# Side-chain swaps in a minibinder against a Stenotrophomonas DUF1738 protein

The site on this target, a DUF1738 domain-containing protein from Stenotrophomonas, posed a problem of mixed chemistry. Its helices displayed aromatic and small aliphatic side chains among charged and polar ones, while an adjoining loop exposed its backbone. A binder had to cover the nonpolar surface without leaving polar groups buried and unpaired. All structures and outcomes described here were predicted by a model, and none was measured in an experiment.

Target sequence: MSDQATSYLWEFWKQMTAMFPGKWERENGAAPVKKDGSLTIAGTTWFQVLKGRTVAQHAKGMNCCLTEGREWPPNAGRFLTMCLDIPVMAAVEREMAPGRPQSGFTVLVRSLLDLHVYATADNGFQQRRMLEEAYSRAVQHVVDGKPVPQPVLAVEQEKHGVHLVRDRDSARSAMARAAADLGFGGA

Starting binder, 67 residues: MDTFDLLENKKFQKKAKEAKKELMKKYGVEYETDASDAVSAFLVLQKLFAQGKITEEQLEKKVEELA

Folding the sequences together gives this model.
């Protein structure tokens, strides 16, 4: 490992130690390198997470750690998802609701679901399990460097909910016909 | 560009000290570290992006200019 990479890994360690006093050292040790200059186990793990991240992705991960205000540092996998701007499961779950704008990641998660089976699942526990499985596959897709779809606007979601729009239009047409049949003579 | 590839880039290493000064002056930020010039310049870029002073596109363009 180069002197520049080692120097940055030390700066990363210093920043994490400052952000998570006492906790970072407890979980990851005081140093990313041993006395002989080789990486510790924790140093190796965090180097692998940081390797392959663009400057912007690094910055996103560090900013998430600062702004979340948690007492404990993220594990390496969580930090990686922060770097990659992968929303938490709860955010994806909220975006599954009709009419909500959807991040590109949520669009990806939806593409990995059978939406008919999801919508007709026996209970919310089964729906959540299906969503969790799709979420995990979507995470791996992003980690593998594959592209994320374009996000969907709330108005566009309603348009792509053609089933709902057609049902709405069909229901309105049926009610208009029924009203005409029943009440047109009085109106 | 990968962060470690940038830190290893000879052009970036040569430009890092002046790039750091230019960025700090342009965006009105102060940043002190005892790390190398290359690591310091990278940390300034990271800070500017985190503070919203530059966009991701501006950051990537700057990285391309320096590497």
């Amino acid at each position: 490992m180069s002197d520049q990479a080692t120097s940055y890994l030390w700066e990363f360690w210093k920043q994490m130690t400052a952000m998570f006093p006492g906790k970072w050292e407890r979980e990851n040790g005081a140093a990313p390198v041993k006395k002989d200059g080789s990486l510790t186990i924790a140093g190796t793990t965090w180097f692998q997470v940081l390797k392959g991240r663009t400057v912007a992705q690094h910055a996103k991960g560090m900013n998430c750690c600062l702004t979340e205000g948690r007492e404990w540092p993220p594990n390496a996998g969580r930090f990686l998802t922060m770097c990659l701007d992968i929303p938490v499961m709860a955010a994806v779950e909220r975006e599954m609701a009709p009419g909500r704008p959807q991040s590109g990641f949520t669009v990806l998660v939806r593409s990995l679901l059978d939406l008919h089976v999801y919508a007709t699942a026996d209970n919310g526990f089964q729906q959540r399990r299906m969503l969790e499985e799709a979420y995990s596959r979507a995470v791996q897709h992003v980690v593998d460097g594959k592209p994320v779809p374009q996000p969907v606007l709330a108005v566009e979601q309603e348009k792509h909910g053609v089933h709902l729009v057609r049902d709405r239009d069909s229901a309105r047409s049926a009610m208009a016909r029924a009203a005409a049949d029943l009440g047109f003579g009085g109106a | 560009m990968d962060t470690f590839d940038l830190l290893e880039n000879k052009k970036f290493q040569k430009k890092a000290k002046e790039a750091k000064k230019e960025l700090m002056k342009k965006y009105g930020v102060e940043y002190e570290t005892d790390a190398s010039d290359a690591v310091s310049a990278f940390l300034v870029l990271q800070k500017l992006f985190a503070q919203g002073k530059i966009t991701e596109e501006q950051l990537e363009k700057k990285v391309e200019e320096l590497a």

In the starting model, binder F4 lay against target A5, Y8, F47, L50 and K51, and binder L7, V39, F42 and L43 also gathered around target Y8. Each mutant carried one swap and was compared with the incumbent, the best design up to that point.

## 1. M1Q

The binder's first residue, a loop methionine that only grazed target R53, T54 and V55, was swapped for glutamine. Predicted affinity was essentially unchanged, and the starting design remained the incumbent. Glutamine brushed the same residues, probably too lightly for its polarity to matter.

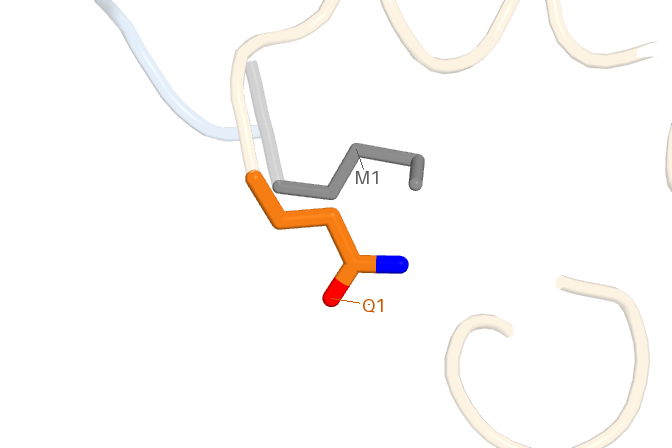
Close-up of M1Q, with the old side chain gray and the new one orange; target residues, blue in other close-ups, were too distant to be drawn. Each close-up shows one of several predicted models, with close polar atoms joined by dashes; the discussion ignores those that don't recur across predictions.

## 2. L7V

In binder helix 1, L7 rested on target Y8 and was shortened to valine. The calculation had no clear preference, so leucine stayed. Valine packed against target Q4 instead, while binder T3 gained contact with Y8 and binder L43 lost it. These shifts may have offset one another.

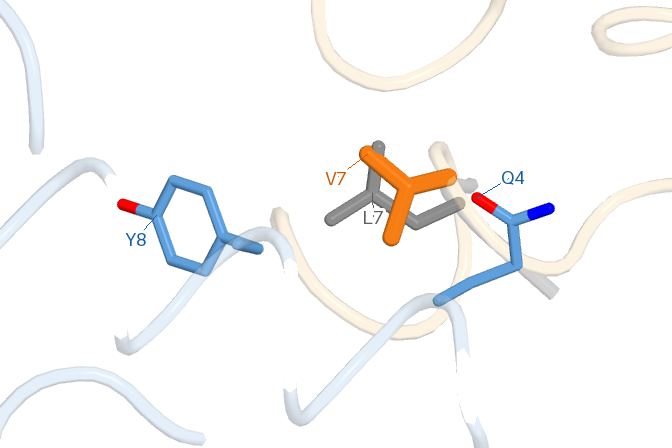
L7V with target Q4 and Y8.

## 3. A50M

Methionine replaced A50 in binder helix 3, where the alanine had scarcely reached target N63. Predicted affinity rose, and this mutant became the incumbent.

M50 lay across target M62, N63 and L66. Nearby, binder Q46 gained a hydrogen bond to target Q15 and packing against M62, although binder T3 lost its packing on target H58. The long, flexible, nonpolar side chain probably helped by covering helical surface beyond the reach of a methyl group.

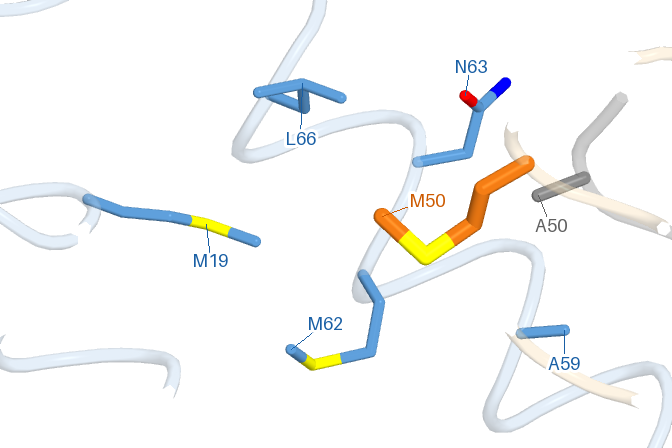
A50M with target M19, A59, M62, N63 and L66.

## 4. E56D

E56 in binder helix 4 touched target A56 and K60 and formed a salt bridge with the lysine. The swap to aspartate kept the charge on a side chain one carbon shorter. It was favored by the calculation and was carried forward with M50.

D56 retained the packing and salt bridge with K60 but left A56. Binder E60 gained hydrogen bonds to target T54 and the backbone of A56, and binder Q46 gained one to target Y8. Since both acids made the salt bridge, the benefit may have come from a shorter side chain letting its neighbors settle against the target.

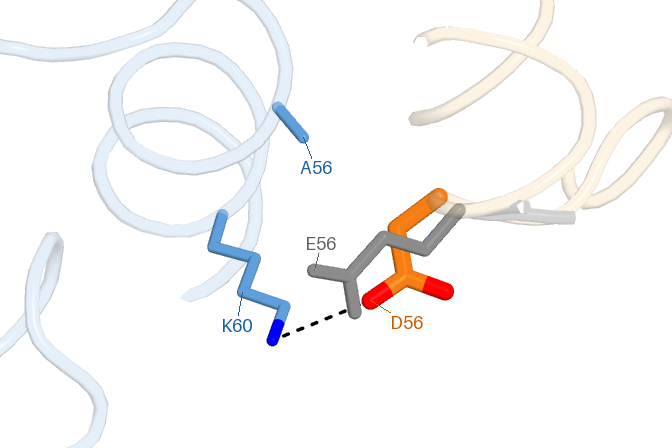
E56D beside target A56 and K60.

## 5. F49L

The ring of F49, in binder helix 3, spanned target A59, K60 and N63. When leucine took its place, predicted affinity fell, and the incumbent kept phenylalanine.

L49 contacted target A56 and A59 but no longer K60 or N63. Binder M50 picked up A59, but binder Q46 lost its hydrogen bond to target Y8 and its packing on M62, and binder D56 lost its salt bridge. A short, branched side chain may have covered too little of this helix and unsettled the surrounding contacts.

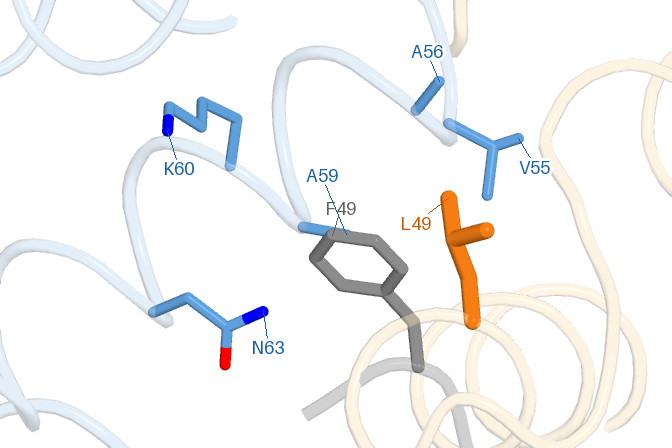
F49L with target V55, A56, A59, K60 and N63.

## 6. F42V

Binder F42, also in helix 3, sat against target Y8, V55 and H58 and was swapped for the much smaller valine. The calculation favored the mutant, so V42 joined M50 and D56 in the incumbent.

Valine still touched Y8 and V55 but gave up H58. Binder T3 gained packing on Y8 and hydrogen bonds to the backbone of target T54 and V55. Binder L43 and V63 lost their packing on Y8 and V55, respectively, and binder Q46 lost its bond to target Q15. One plausible reading was that the ring had crowded this spot, and that removing it let T3 fit more closely against the target backbone.

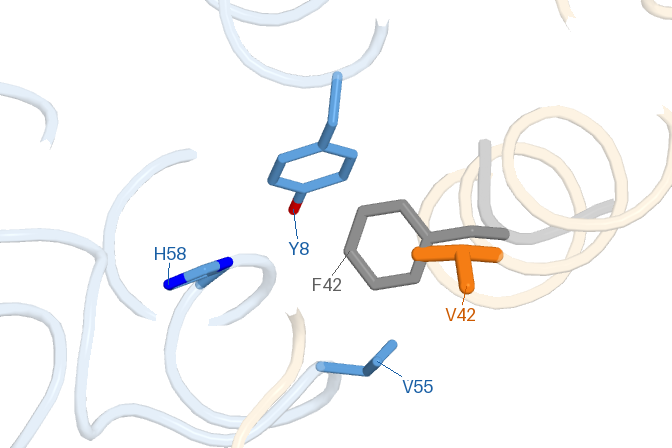
F42V among target Y8, V55 and H58.

## 7. T3Y

Tyrosine replaced T3 in binder helix 1. The threonine had packed against target Y8, V55 and H58, with hydrogen bonds to H58 and to the backbone of R53, T54 and V55. This swap was disfavored by the calculation and was not kept.

Tyrosine preserved the packing, added target T54 and kept the backbone-to-backbone bond with R53, but the position's other hydrogen bonds disappeared. Binder V42 lost contact with Y8 and binder Q46 with V55, although the binder regained contacts from L43 to target Y8 and from Q46 to target Q15. Threonine holds its hydroxyl close to the main chain, and tyrosine's distant hydroxyl probably could not serve the same partners.

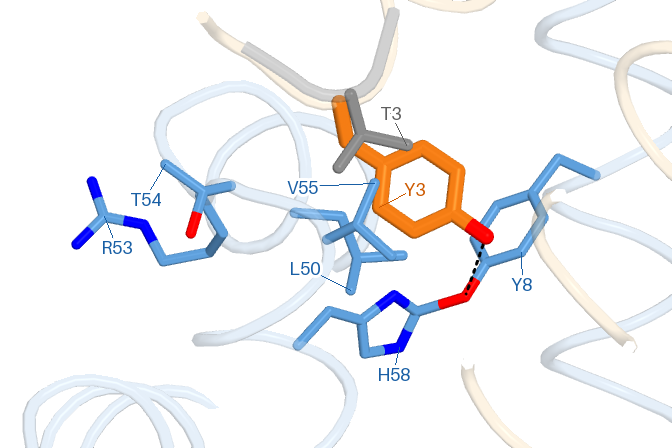
T3Y with target Y8, L50, R53, T54, V55 and H58.

## 8. K61R

K61 in binder helix 4 had no lasting contact with the target and was changed to arginine. Predicted affinity held steady, and the incumbent stood. Arginine kept the positive charge and likewise found no stable partner, which probably explained the result.

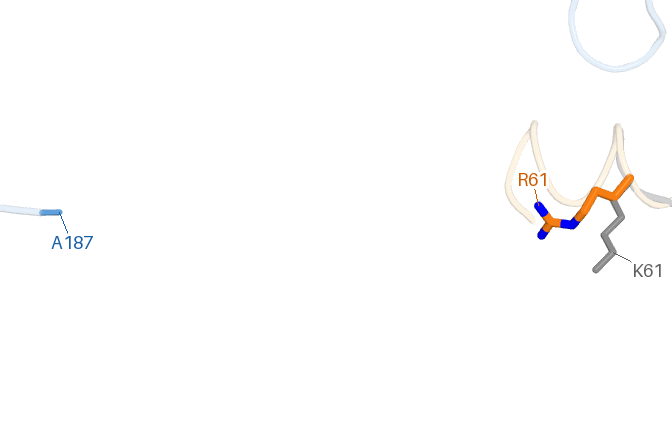
K61R with target A187.

## 9. E60I

Binder E60, which leaned on target A56 from helix 4, was swapped for isoleucine. The mutant was neither favored nor disfavored by the calculation and was set aside. Isoleucine touched the same alanine, suggesting that this contact did not need a charge.

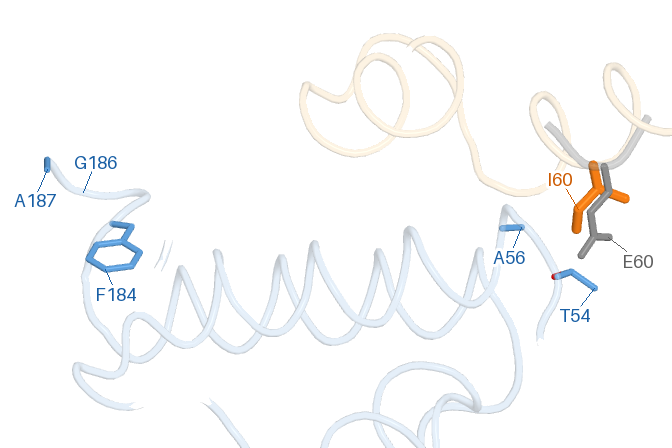
E60I with target T54, A56, F184, G186 and A187.

## 10. E64M

Farther along binder helix 4, E64 made no consistent target contact. Swapping it for methionine left predicted affinity about where it was, and glutamate was retained. Methionine did not engage the target either, so its nonpolar surface apparently went unused.

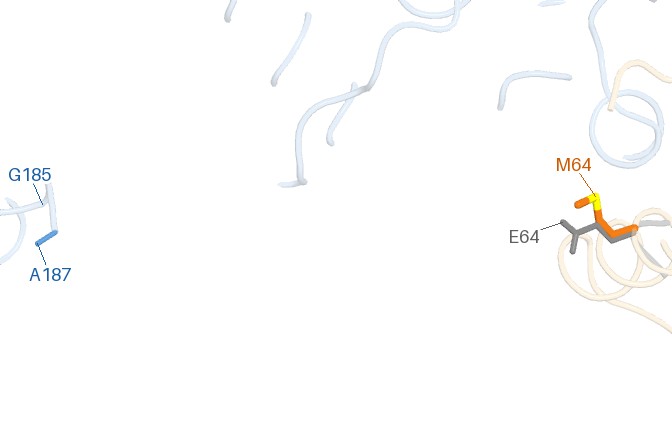
E64M with target G185 and A187.

## 11. E64F

The same unengaged binder glutamate was next replaced by phenylalanine. The calculation rated this mutant about level with the incumbent, which stayed. Even a large ring formed no persistent contact, suggesting that the target's C-terminal end offered little to grip from here.

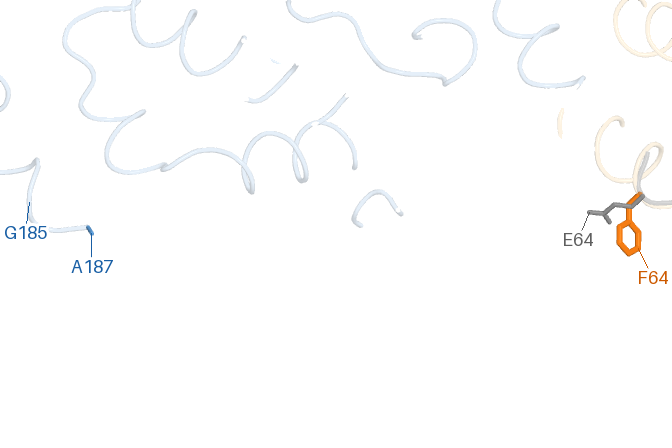
E64F with target G185 and A187.

## 12. D2Y

D2, in the binder's opening loop, touched target G52 and hydrogen-bonded to its backbone. With tyrosine there, predicted affinity barely moved, and the swap was dropped. Y2 lost the hydrogen bond but lay against both G52 and R53, while target H58 exchanged binder T3 for binder Q46 as a bonding partner. The gains and losses may have roughly cancelled.

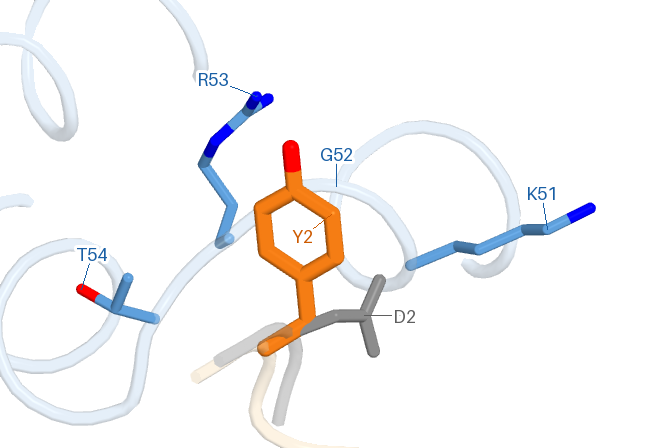
D2Y with target K51, G52, R53 and T54.

## 13. F49M

Binder F49, still resting on target A59, K60 and N63, was swapped for methionine. No appreciable change in predicted affinity followed, and phenylalanine remained.

M49 covered target A56, A59 and K60. Like leucine it lost N63, but unlike leucine it still reached K60. Reach along the target helix therefore seemed more important than aromaticity, although the two swaps were made in different incumbents.

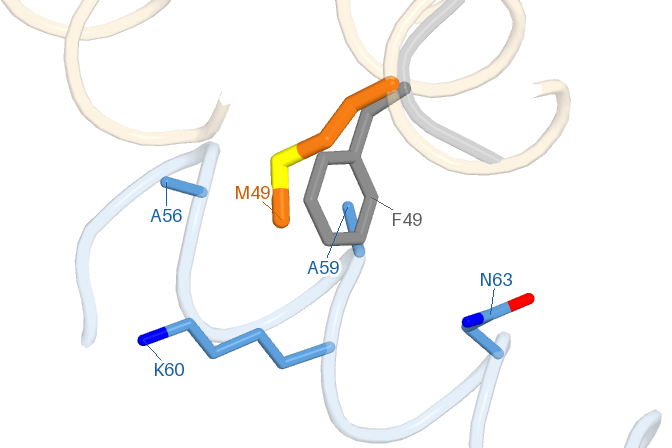
F49M with target A56, A59, K60 and N63.

## 14. D2H

Histidine replaced binder D2, the aspartate bonded to the backbone of target G52. The calculation was largely indifferent, leaving the incumbent in place. H2 touched G52 without that bond. Binder Y31 gained a hydrogen bond to target Q15, and target H58 again switched from binder T3 to Q46. As with tyrosine, the aspartate's bond appeared dispensable.

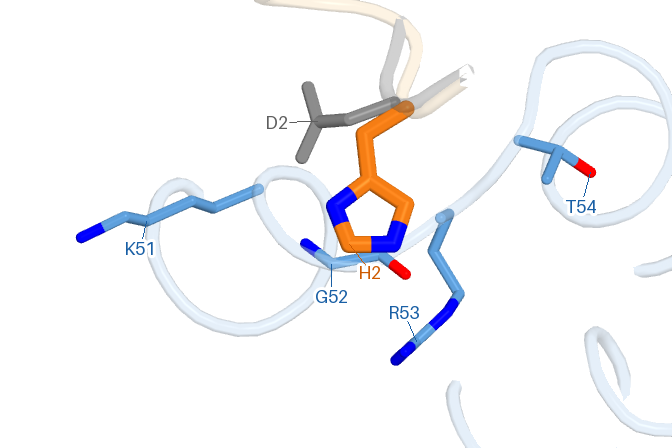
D2H with target K51, G52, R53 and T54.

## 15. E8K

E8 in binder helix 1 hydrogen-bonded to target S2 and touched Q4, and a swap to lysine reversed its charge. Predicted affinity stayed much the same, so lysine was not adopted. K8 made no sustained contact, implying that these interactions near the target's N-terminus had contributed little.

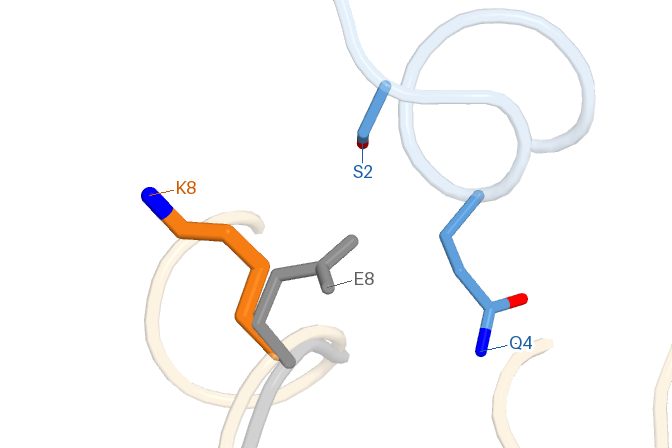
E8K with target S2 and Q4.

## 16. L6F

L6, also in binder helix 1, only skimmed target V55 and was enlarged to phenylalanine. Neither version was clearly favored by the calculation, and leucine was kept. The ring's contact with V55 remained marginal. Binder V63 gained packing on V55 while binder L7 lost target Q4, apparently an even trade.

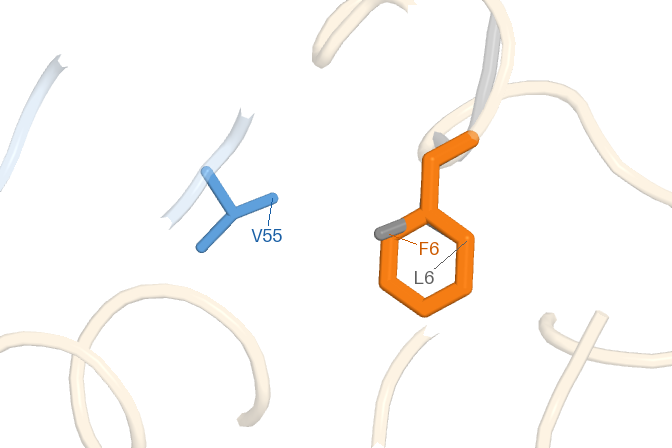
L6F with target V55.

## 17. E8S

Binder E8, the partner of target S2 and Q4, was cut back to serine. The mutant roughly matched the incumbent in predicted affinity and was not carried forward. Serine held neither contact, and together with lysine it suggested that this position tolerated changes in both size and charge.

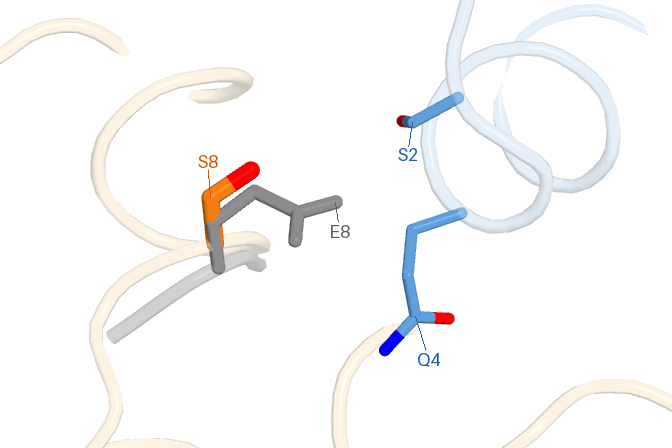
E8S with target S2 and Q4.

## 18. D56V

Binder D56 packed against target K60 and formed a salt bridge with it. Swapping in uncharged valine made little difference to predicted affinity, and aspartate stayed. V56 kept the packing without the salt bridge. This supported the inference that aspartate's advantage over glutamate lay in its compactness, and that the charge pair was replaceable.

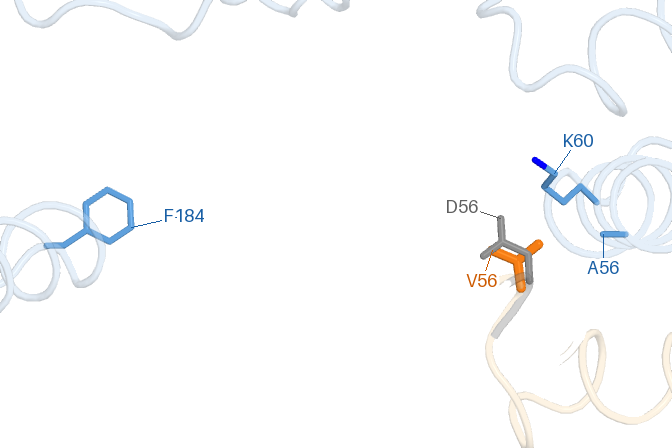
D56V with target A56, K60 and F184.

## What the target wanted from a binder

The best design combined A50M, E56D and F42V, and its predicted affinity was far above that of the start. Its interface was modelled with confidence.

Final binder: MDTFDLLENKKFQKKAKEAKKELMKKYGVEYETDASDAVSAVLVLQKLFMQGKITDEQLEKKVEELA

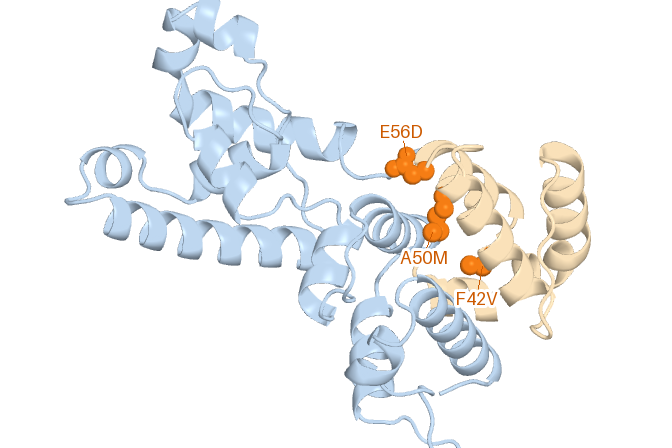
The whole final complex, with the target pale blue, the binder pale orange and the side chains that differ from the start as orange spheres.

The predictions favored small side chains where the binder met target Y8, V55 and H58: threonine at binder position 3, bonding to the target backbone, and valine at 42. Binder F4, L7 and V39 completed the packing around Y8, binder Q46 linked Y8 and the V55 backbone through hydrogen bonds, and binder L59 covered target V55 and A56. F4, V39, Q46 and L59 were never swapped, so their roles rested on modelled contacts alone.

Along the target helix from A59 to L66, the predictions favored long nonpolar side chains, namely phenylalanine or methionine at binder position 49 and methionine at 50. At binder position 56 they favored a compact residue, with valine doing about as well as aspartate. Binder positions 1, 2, 6, 7, 8, 60, 61 and 64 tolerated the swaps tried without clear benefit. The binder residues to avoid, by these predictions, were tyrosine at 3, phenylalanine at 42, leucine at 49, alanine at 50 and the longer glutamate at 56.